# One nanobody, one greasy groove with charged edges

The target is the tRNA-intron lyase from Vairimorpha, possibly one domain of it. The binder is a nanobody, and its residues are numbered sequentially along the chain shown.

Target sequence: MSFPSLEFKKSVLIEHFKFLGFYVNDGIKYGIDFLLYTDDPSNVHSKYGVLIENNHSFFDLMSVQRVCNSVKKELIVVVFKNSTQFELFSVERFIV

Starting nanobody: EVQLVESGGGLVQAGGSLRLSCVASGINISSSDMAWYRQPPGNERDWVATIIQNLILYADSVKGRFTVSRDNAKNTLYLQMNSLEPEDTATYYCWDANARIWGQGTLVTVSS

A model of the two together, with the target as the first chain:
């Protein structure tokens, strides 16, 4: 059984989010895979950041979550089980 | 034939509640990614909420007041709307992203 590549996982997710009506842009400047917008990016800031889980440590995920919260984006982490099945998790900021 | 039919709209006073239903036929919604949109009178269609896999996402304007749920046995998507405000007045549409189909809409009018 082969595991899907990161590029394949990205293409699957972009299709799903676009069909749900989101606009999707690259999230590299935030250390994540995508930014999701609820309207044209020229009119609004992104609402969500999306990270495809790939052997991230707990501390890696916390670092990404803190970056997203500092710019008021909700982090969604996606875990693929195979080429067609994935789960999504919403990650909220811990206030210390 | 694939069809989505919304119902449950009507006239309600501010602070009230309504539950909208989106009944699907010709598809099984248990595996579909779906959304609620609304179109206020004279305005463009706005995103309300999305259900994708096991996650539900909400627009900021409705978060905490609206709840999406799904009854797979009835093949029905729900939108529970609480603490309604006049700004929530719109025609509400159900969207199935897998089938790429809209429902016909149900009108919600919130009076002051």

The site poses a mixed chemical problem. A target helix offers F19 and L20 beside the polar H16 and the acidic E15. Neighboring strands add I76, F86, L88 and F89, with Y48 and E74 close by, and F22 sits in a loop. A binder must cover the greasy surface while also satisfying the polar and charged groups around it.

The starting nanobody sends D33 (CDR1) to H16, a row of CDR2 side chains to the strands, and W95, A97 and R100 (CDR3) to the helix. Every structure and every verdict below is computed: a prediction model's own score for the interface decides each comparison, and nothing has been measured at the bench.

Each problem compares a mutant with the baseline, the best design so far. Try to answer before reading the result.

## L57V

Binder residue 57 lies late in CDR2. The replacement shortens leucine to valine, keeping the side chain greasy. Does the smaller residue help?

Result: L57V scores far above the baseline and becomes the new one. L57 touches target F22, Y48 and I76; V57 keeps F22 and Y48 but gives up I76. The whole pose shifts, and binder W47 now hydrogen-bonds to the backbone of target L20. Perhaps the smaller side chain permits a better fit, though the contacts alone do not account for so large a gain.

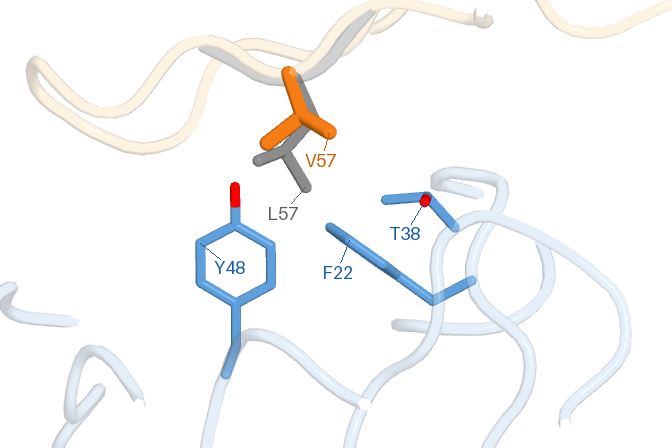
L57V, with the old binder laid onto the new pose, near target residues F22, T38 and Y48; the old side chain is gray, the new one orange and the target's residues blue. Each close-up shows one of several predicted models, with close polar atoms joined by dashes; the description keeps to bonds found in a majority of the models.

## S31G + T50Y + A97P

This mutant touches all three CDRs. S31G removes a small polar side chain in CDR1, T50Y puts a large aromatic in CDR2, and A97P places a rigid proline in CDR3. Can the site absorb all three?

Result: the mutant ranks far worse, so the baseline stays. In the baseline, T50 hydrogen-bonds to the backbone of target L20 and rests against that residue, A97 also touches L20, and S31 has only a marginal contact with E87. The model finds no placement it trusts for the mutant. Tyrosine's bulk at 50 may be part of the trouble, but the three effects cannot be separated.

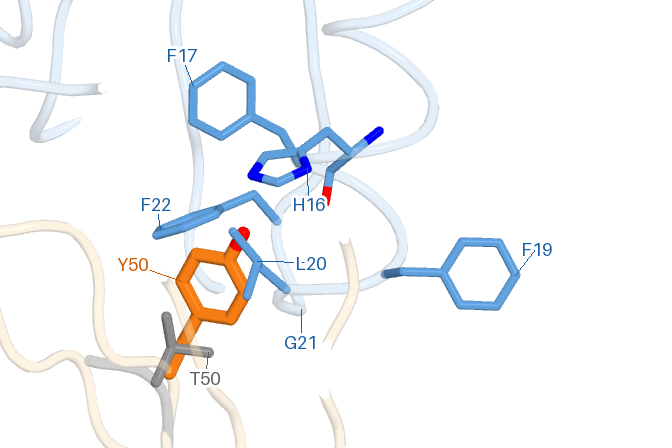
T50Y, with the mutant laid onto the earlier design's pose, near target residues H16, F17, F19, L20, G21 and F22.

## A97V

Here CDR3 position 97 changes alone. Valine is greasy like alanine, only somewhat larger. Is there room for it?

Result: A97V comes out far behind in the prediction and is set aside. A97 sits against target L20 in the baseline, whereas the mutant has no reliable pose. The likely reason is size: the added bulk seems to be more than this close contact tolerates.

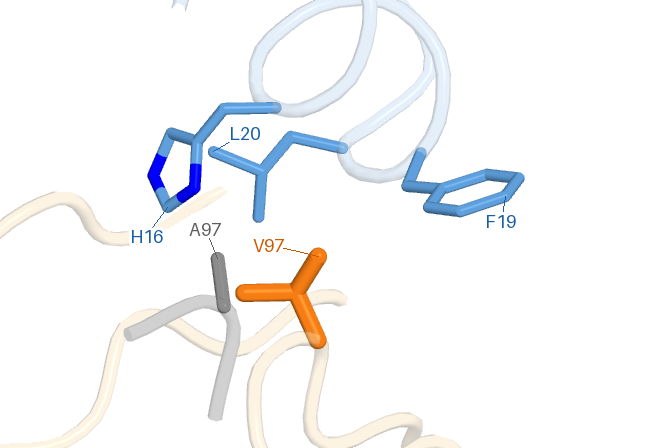
A97V near target residues H16, F19 and L20.

## D33A

Position 33 is in CDR1. The replacement removes aspartate's acidic group and leaves a small, nonpolar side chain. Does the binder need that acid?

Result: D33A is predicted to diminish binding greatly, and the baseline is kept. D33 hydrogen-bonds to target H16 and also touches L20. Alanine cannot make that side-chain hydrogen bond, which plausibly explains why the modelled complex is no longer dependable.

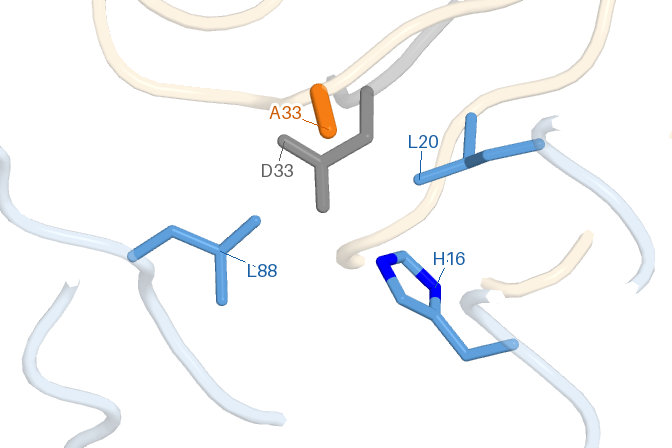
D33A near target residues H16, L20 and L88.

## D33T + N54Q + L55I

Threonine at 33 is polar but uncharged. In CDR2, N54Q lengthens an amide side chain and L55I exchanges one greasy residue for another of the same size. Is this gentler set acceptable?

Result: by the score, the mutant is far inferior, and nothing carries forward. The baseline's D33 holds H16, and its L55 touches target Y48 and I76, while N54 has no steady partner. None of these positions has a trustworthy placement in the mutant. Loss of the acid at 33 may contribute, but the combination does not prove it.

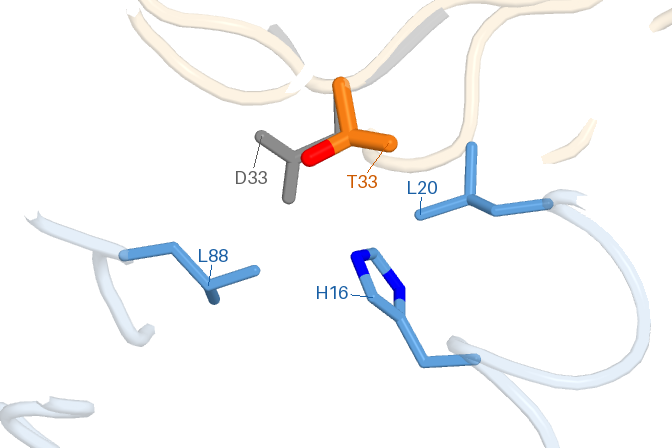
D33T, with the mutant laid onto the earlier design's pose, near target residues H16, L20 and L88.

## N98H

Position 98 is in CDR3. Asparagine gives way to histidine, which is still polar but carries an aromatic ring. Does the ring earn its place?

Result: N98H ranks better than the baseline and replaces it. N98 only grazes target H16 and F86; H98 makes fuller contact with both. Histidine's larger aromatic surface probably suits these two ring-bearing neighbors. Elsewhere, binder Q53 moves its hydrogen bond from the backbone of target L88 to that of S90.

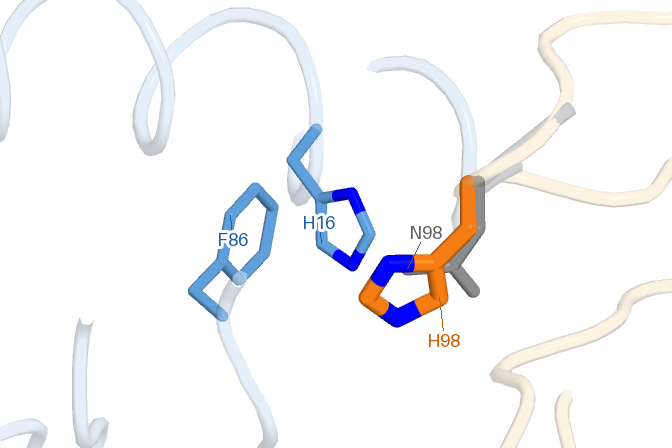
N98H near target residues H16 and F86.

## D33G + V57I + R100E

D33G strips the CDR1 side chain away, V57I enlarges a greasy CDR2 residue, and R100E reverses a charge in CDR3. How does the new baseline take it?

Result: the mutant scores far below, so the baseline survives. There, D33 hydrogen-bonds to target H16, V57 touches F22 and Y48, and R100 forms a salt bridge with E15. The model commits to no arrangement once all three change. Placing glutamate near the acidic E15 would be expected to repel, yet this mutant cannot assign the blame.

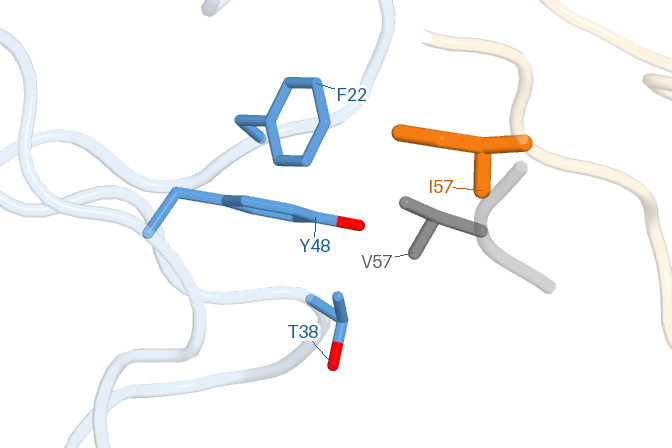
V57I near target residues F22, T38 and Y48.

## D33R

The CDR1 acid now becomes a long, positively charged arginine. Can a different charged group do the job?

Result: no; D33R falls far behind in the prediction and is dropped. The baseline's D33 bonds to target H16 and touches L20 and L88, but the arginine mutant yields no pose worth trusting. Reversed charge and greater length are both plausible reasons.

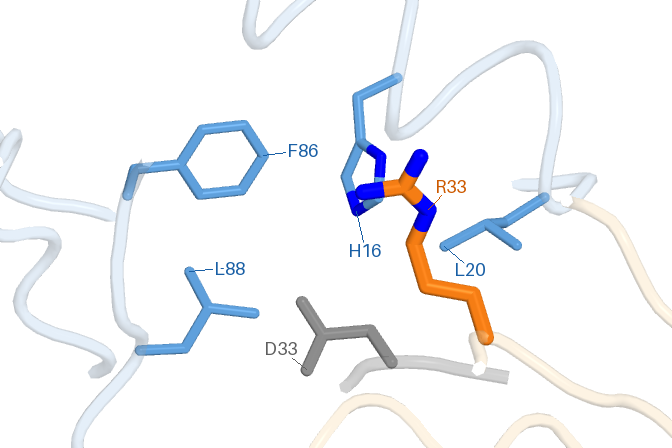
D33R near target residues H16, L20, F86 and L88.

## V57L + A97M + H98T

V57L restores the original leucine in CDR2. In CDR3, A97M introduces a long greasy side chain and H98T swaps the aromatic ring for a small polar group. Do they work together?

Result: the mutant is predicted to weaken binding severely, and the baseline remains. V57 touches target F22 and Y48, A97 meets H16 and L20, and H98 meets H16 and F86; the mutant retains none of these with confidence. Methionine's size at 97 is one likely problem, but the effects are pooled.

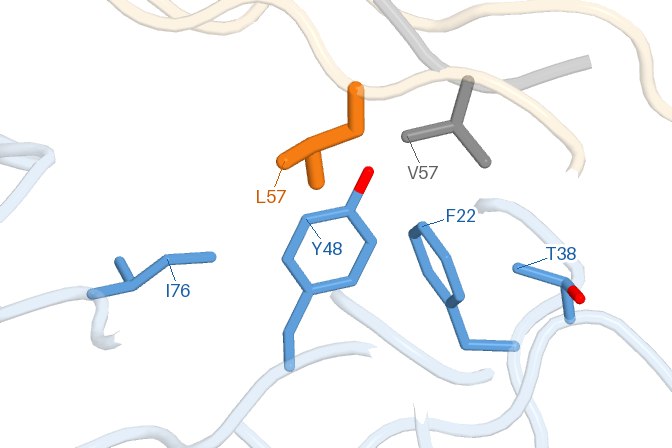
V57L near target residues F22, T38, Y48 and I76.

## M34I + T50I + R100N

M34I is a greasy-for-greasy change in CDR1. T50I gives up a hydroxyl in CDR2, and R100N gives up a positive charge in CDR3. What is the combined effect?

Result: this mutant ranks far worse and is not adopted. M34 makes little contact with target L20, but T50 hydrogen-bonds to that residue's backbone and R100 pairs with E15. Isoleucine cannot supply the first bond, nor asparagine the salt bridge. Those losses fit the collapse in confidence, without showing which matters more.

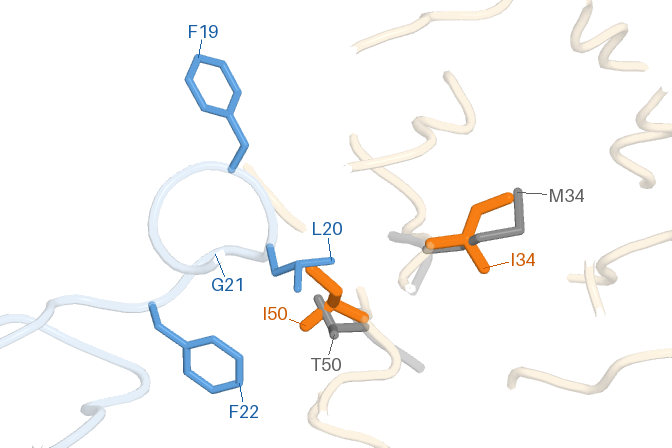
T50I and M34I, with the mutant laid onto the earlier design's pose, near target residues F19, L20, G21 and F22.

## R100T

Now CDR3 position 100 changes alone, from a long cation to a short, neutral threonine. How much does the arginine matter?

Result: R100T scores far below the baseline, which is retained. R100's salt bridge with target E15 disappears, and T100 finds no steady partner. Binder Q53 also loses its contact with F89 and returns its hydrogen bond from S90's backbone to L88's. Loss of the charge pairing is the simplest explanation.

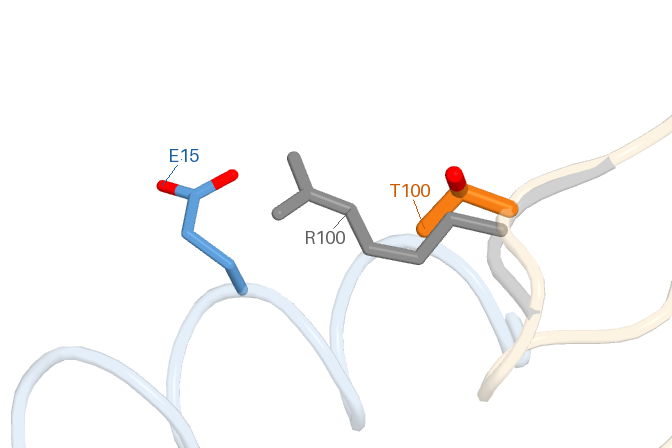
R100T near target residue E15.

## A97L

Leucine at CDR3 position 97 is greasy and considerably larger than alanine. Could it cover more of the target?

Result: A97L is far inferior by the score, and alanine stays. A97 touches target H16 and L20 in the baseline; with leucine, the predicted interface loses its certainty. As with valine, excess bulk is the probable cause.

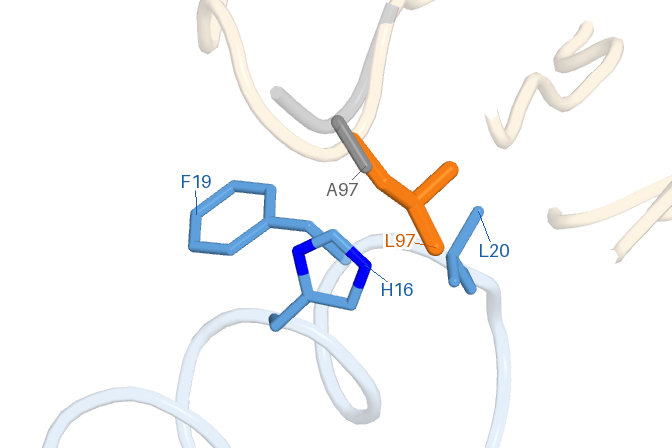
A97L, with the mutant laid onto the earlier design's pose, near target residues H16, F19 and L20.

## D33N

Asparagine has nearly the shape of aspartate and can still hydrogen-bond, but it has no negative charge. Is shape enough at this CDR1 position?

Result: apparently not, since D33N comes out far behind and is rejected. The baseline's D33 bonds to target H16 and touches L20 and L88, while the mutant has no dependable pose. With size nearly unchanged, the missing charge is the natural suspect.

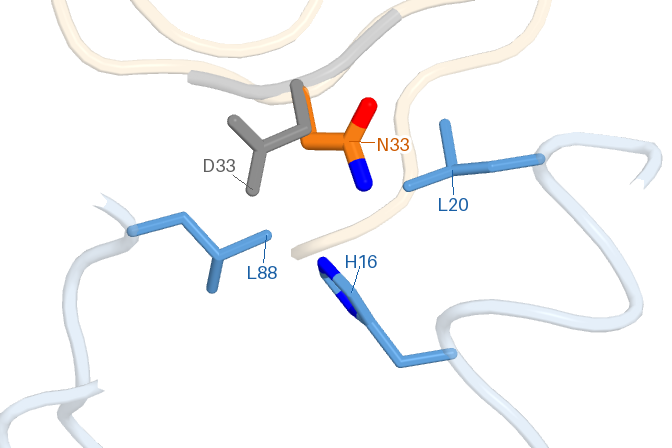
D33N, with the mutant laid onto the earlier design's pose, near target residues H16, L20 and L88.

## T50N + I52L + R100N

In CDR2, T50N exchanges one polar residue for another and I52L reshapes a greasy one. R100N again neutralizes the CDR3 cation. Does this set fare any better?

Result: it is predicted to diminish binding strongly, so the baseline holds. T50 bonds to the backbone of target L20, I52 touches L20 and L88, and R100 pairs with E15. No confident replacement for these contacts appears. Losing the positive charge probably hurts, but the CDR2 contributions stay hidden.

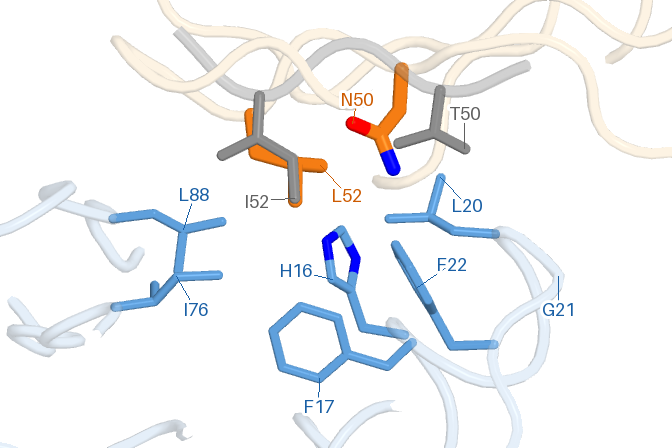
I52L and T50N near target residues H16, F17, L20, G21, F22, I76 and L88.

## I52F + Q53L + L55H

Three CDR2 residues change character: I52F adds an aromatic ring, Q53L turns a polar side chain greasy, and L55H turns a greasy one polar. Does the rearranged loop suit the strands?

Result: the mutant ranks better and becomes the baseline. I52 touches target L20 and L88, but F52 reaches F22, Y48 and I76. Q53 gives up its hydrogen bond to S90's backbone, and L53 instead covers I76, L88 and F89. H55 keeps Y48 and gains a hydrogen bond to E74. The new pattern plausibly matches greasy to greasy and polar to acidic, though the gain belongs to the trio.

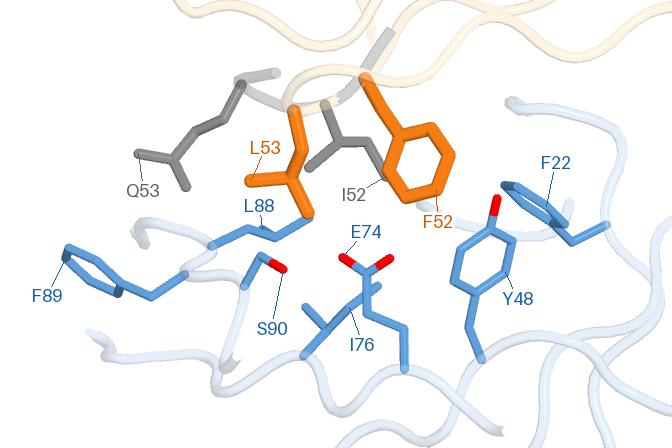
I52F and Q53L near target residues F22, Y48, E74, I76, L88, F89 and S90.

## D33Y

Tyrosine offers CDR1 position 33 a hydroxyl and a large ring, but no acid. Can it stand in for aspartate?

Result: D33Y scores far below the baseline and is discarded. D33's hydrogen bond to target H16 and its contact with L20 have no reliable successor. Tyrosine is both bulkier and uncharged here, and either could be responsible.

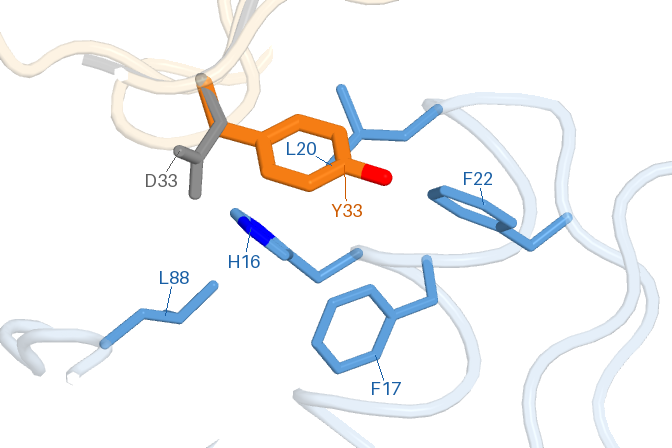
D33Y, with the mutant laid onto the earlier design's pose, near target residues H16, F17, L20, F22 and L88.

## T50I + L53D + H98Q

T50I removes the CDR2 hydroxyl, L53D puts an acid where a greasy residue stands, and H98Q replaces the CDR3 ring with a flexible amide. What happens to the baseline?

Result: the mutant is far worse by the score, and the baseline is unchanged. T50 bonds to target L20's backbone, L53 covers I76, L88 and F89, and H98 touches H16 and F86. All three lose any settled placement. A charged aspartate is a poor match for L53's greasy surroundings, but its share of the loss is unknown.

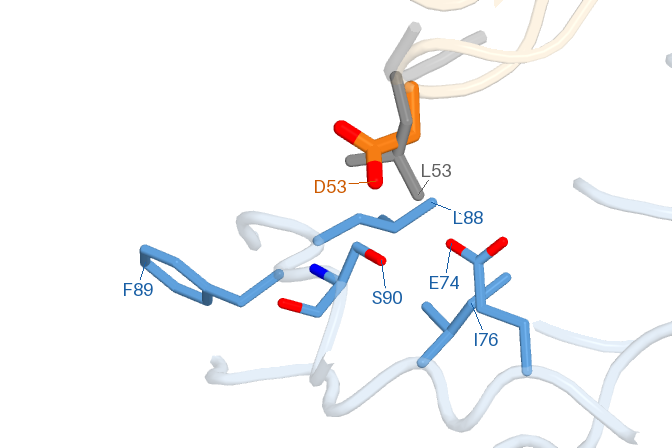
L53D, with the mutant laid onto the earlier design's pose, near target residues E74, I76, L88, F89 and S90.

## The best design

The overall best is the starting nanobody carrying L57V + N98H + I52F + Q53L + L55H. It scores far above the start, with a confidently predicted interface.

Final nanobody: EVQLVESGGGLVQAGGSLRLSCVASGINISSSDMAWYRQPPGNERDWVATIFLNHIVYADSVKGRFTVSRDNAKNTLYLQMNSLEPEDTATYYCWDAHARIWGQGTLVTVSS

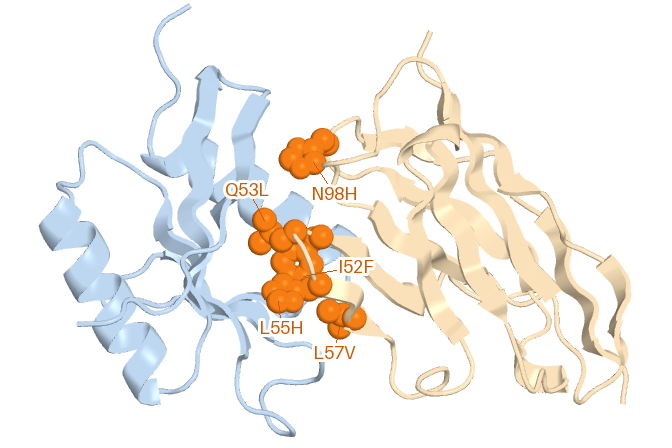
The whole final complex, with the target pale blue, the binder pale orange and the side chains that differ from the start shown as orange spheres.

## What this target wants from a binder

The predictions favor an acid at binder position 33, facing target H16. Every replacement tried there falls far behind, including the closely matched asparagine, so neutral or positive side chains are best avoided.

At 97 they favor alanine, small enough to sit against H16 and L20. Valine and leucine each fail alone, and the mutants with proline or methionine fail too. At 100 they favor a positive charge to pair with E15: threonine fails alone, and the sets containing glutamate or asparagine do no better.

Position 98 favors histidine over asparagine beside H16 and F86. Threonine and glutamine appear only in failing combinations, so their own effects are unresolved. Threonine at 50, bonded to L20's backbone, looks worth keeping, but it too was changed only alongside other residues.

In CDR2, the favored pattern is phenylalanine at 52 and leucine at 53 over the greasy strands, with histidine at 55 near E74. That advice applies to the three together. Valine at 57 is favored over the original leucine, for reasons the contacts leave partly open.

Overall, the predictions favor greasy side chains over the greasy strands, opposite charge beside E15, and no added bulk where the binder already lies close to the helix.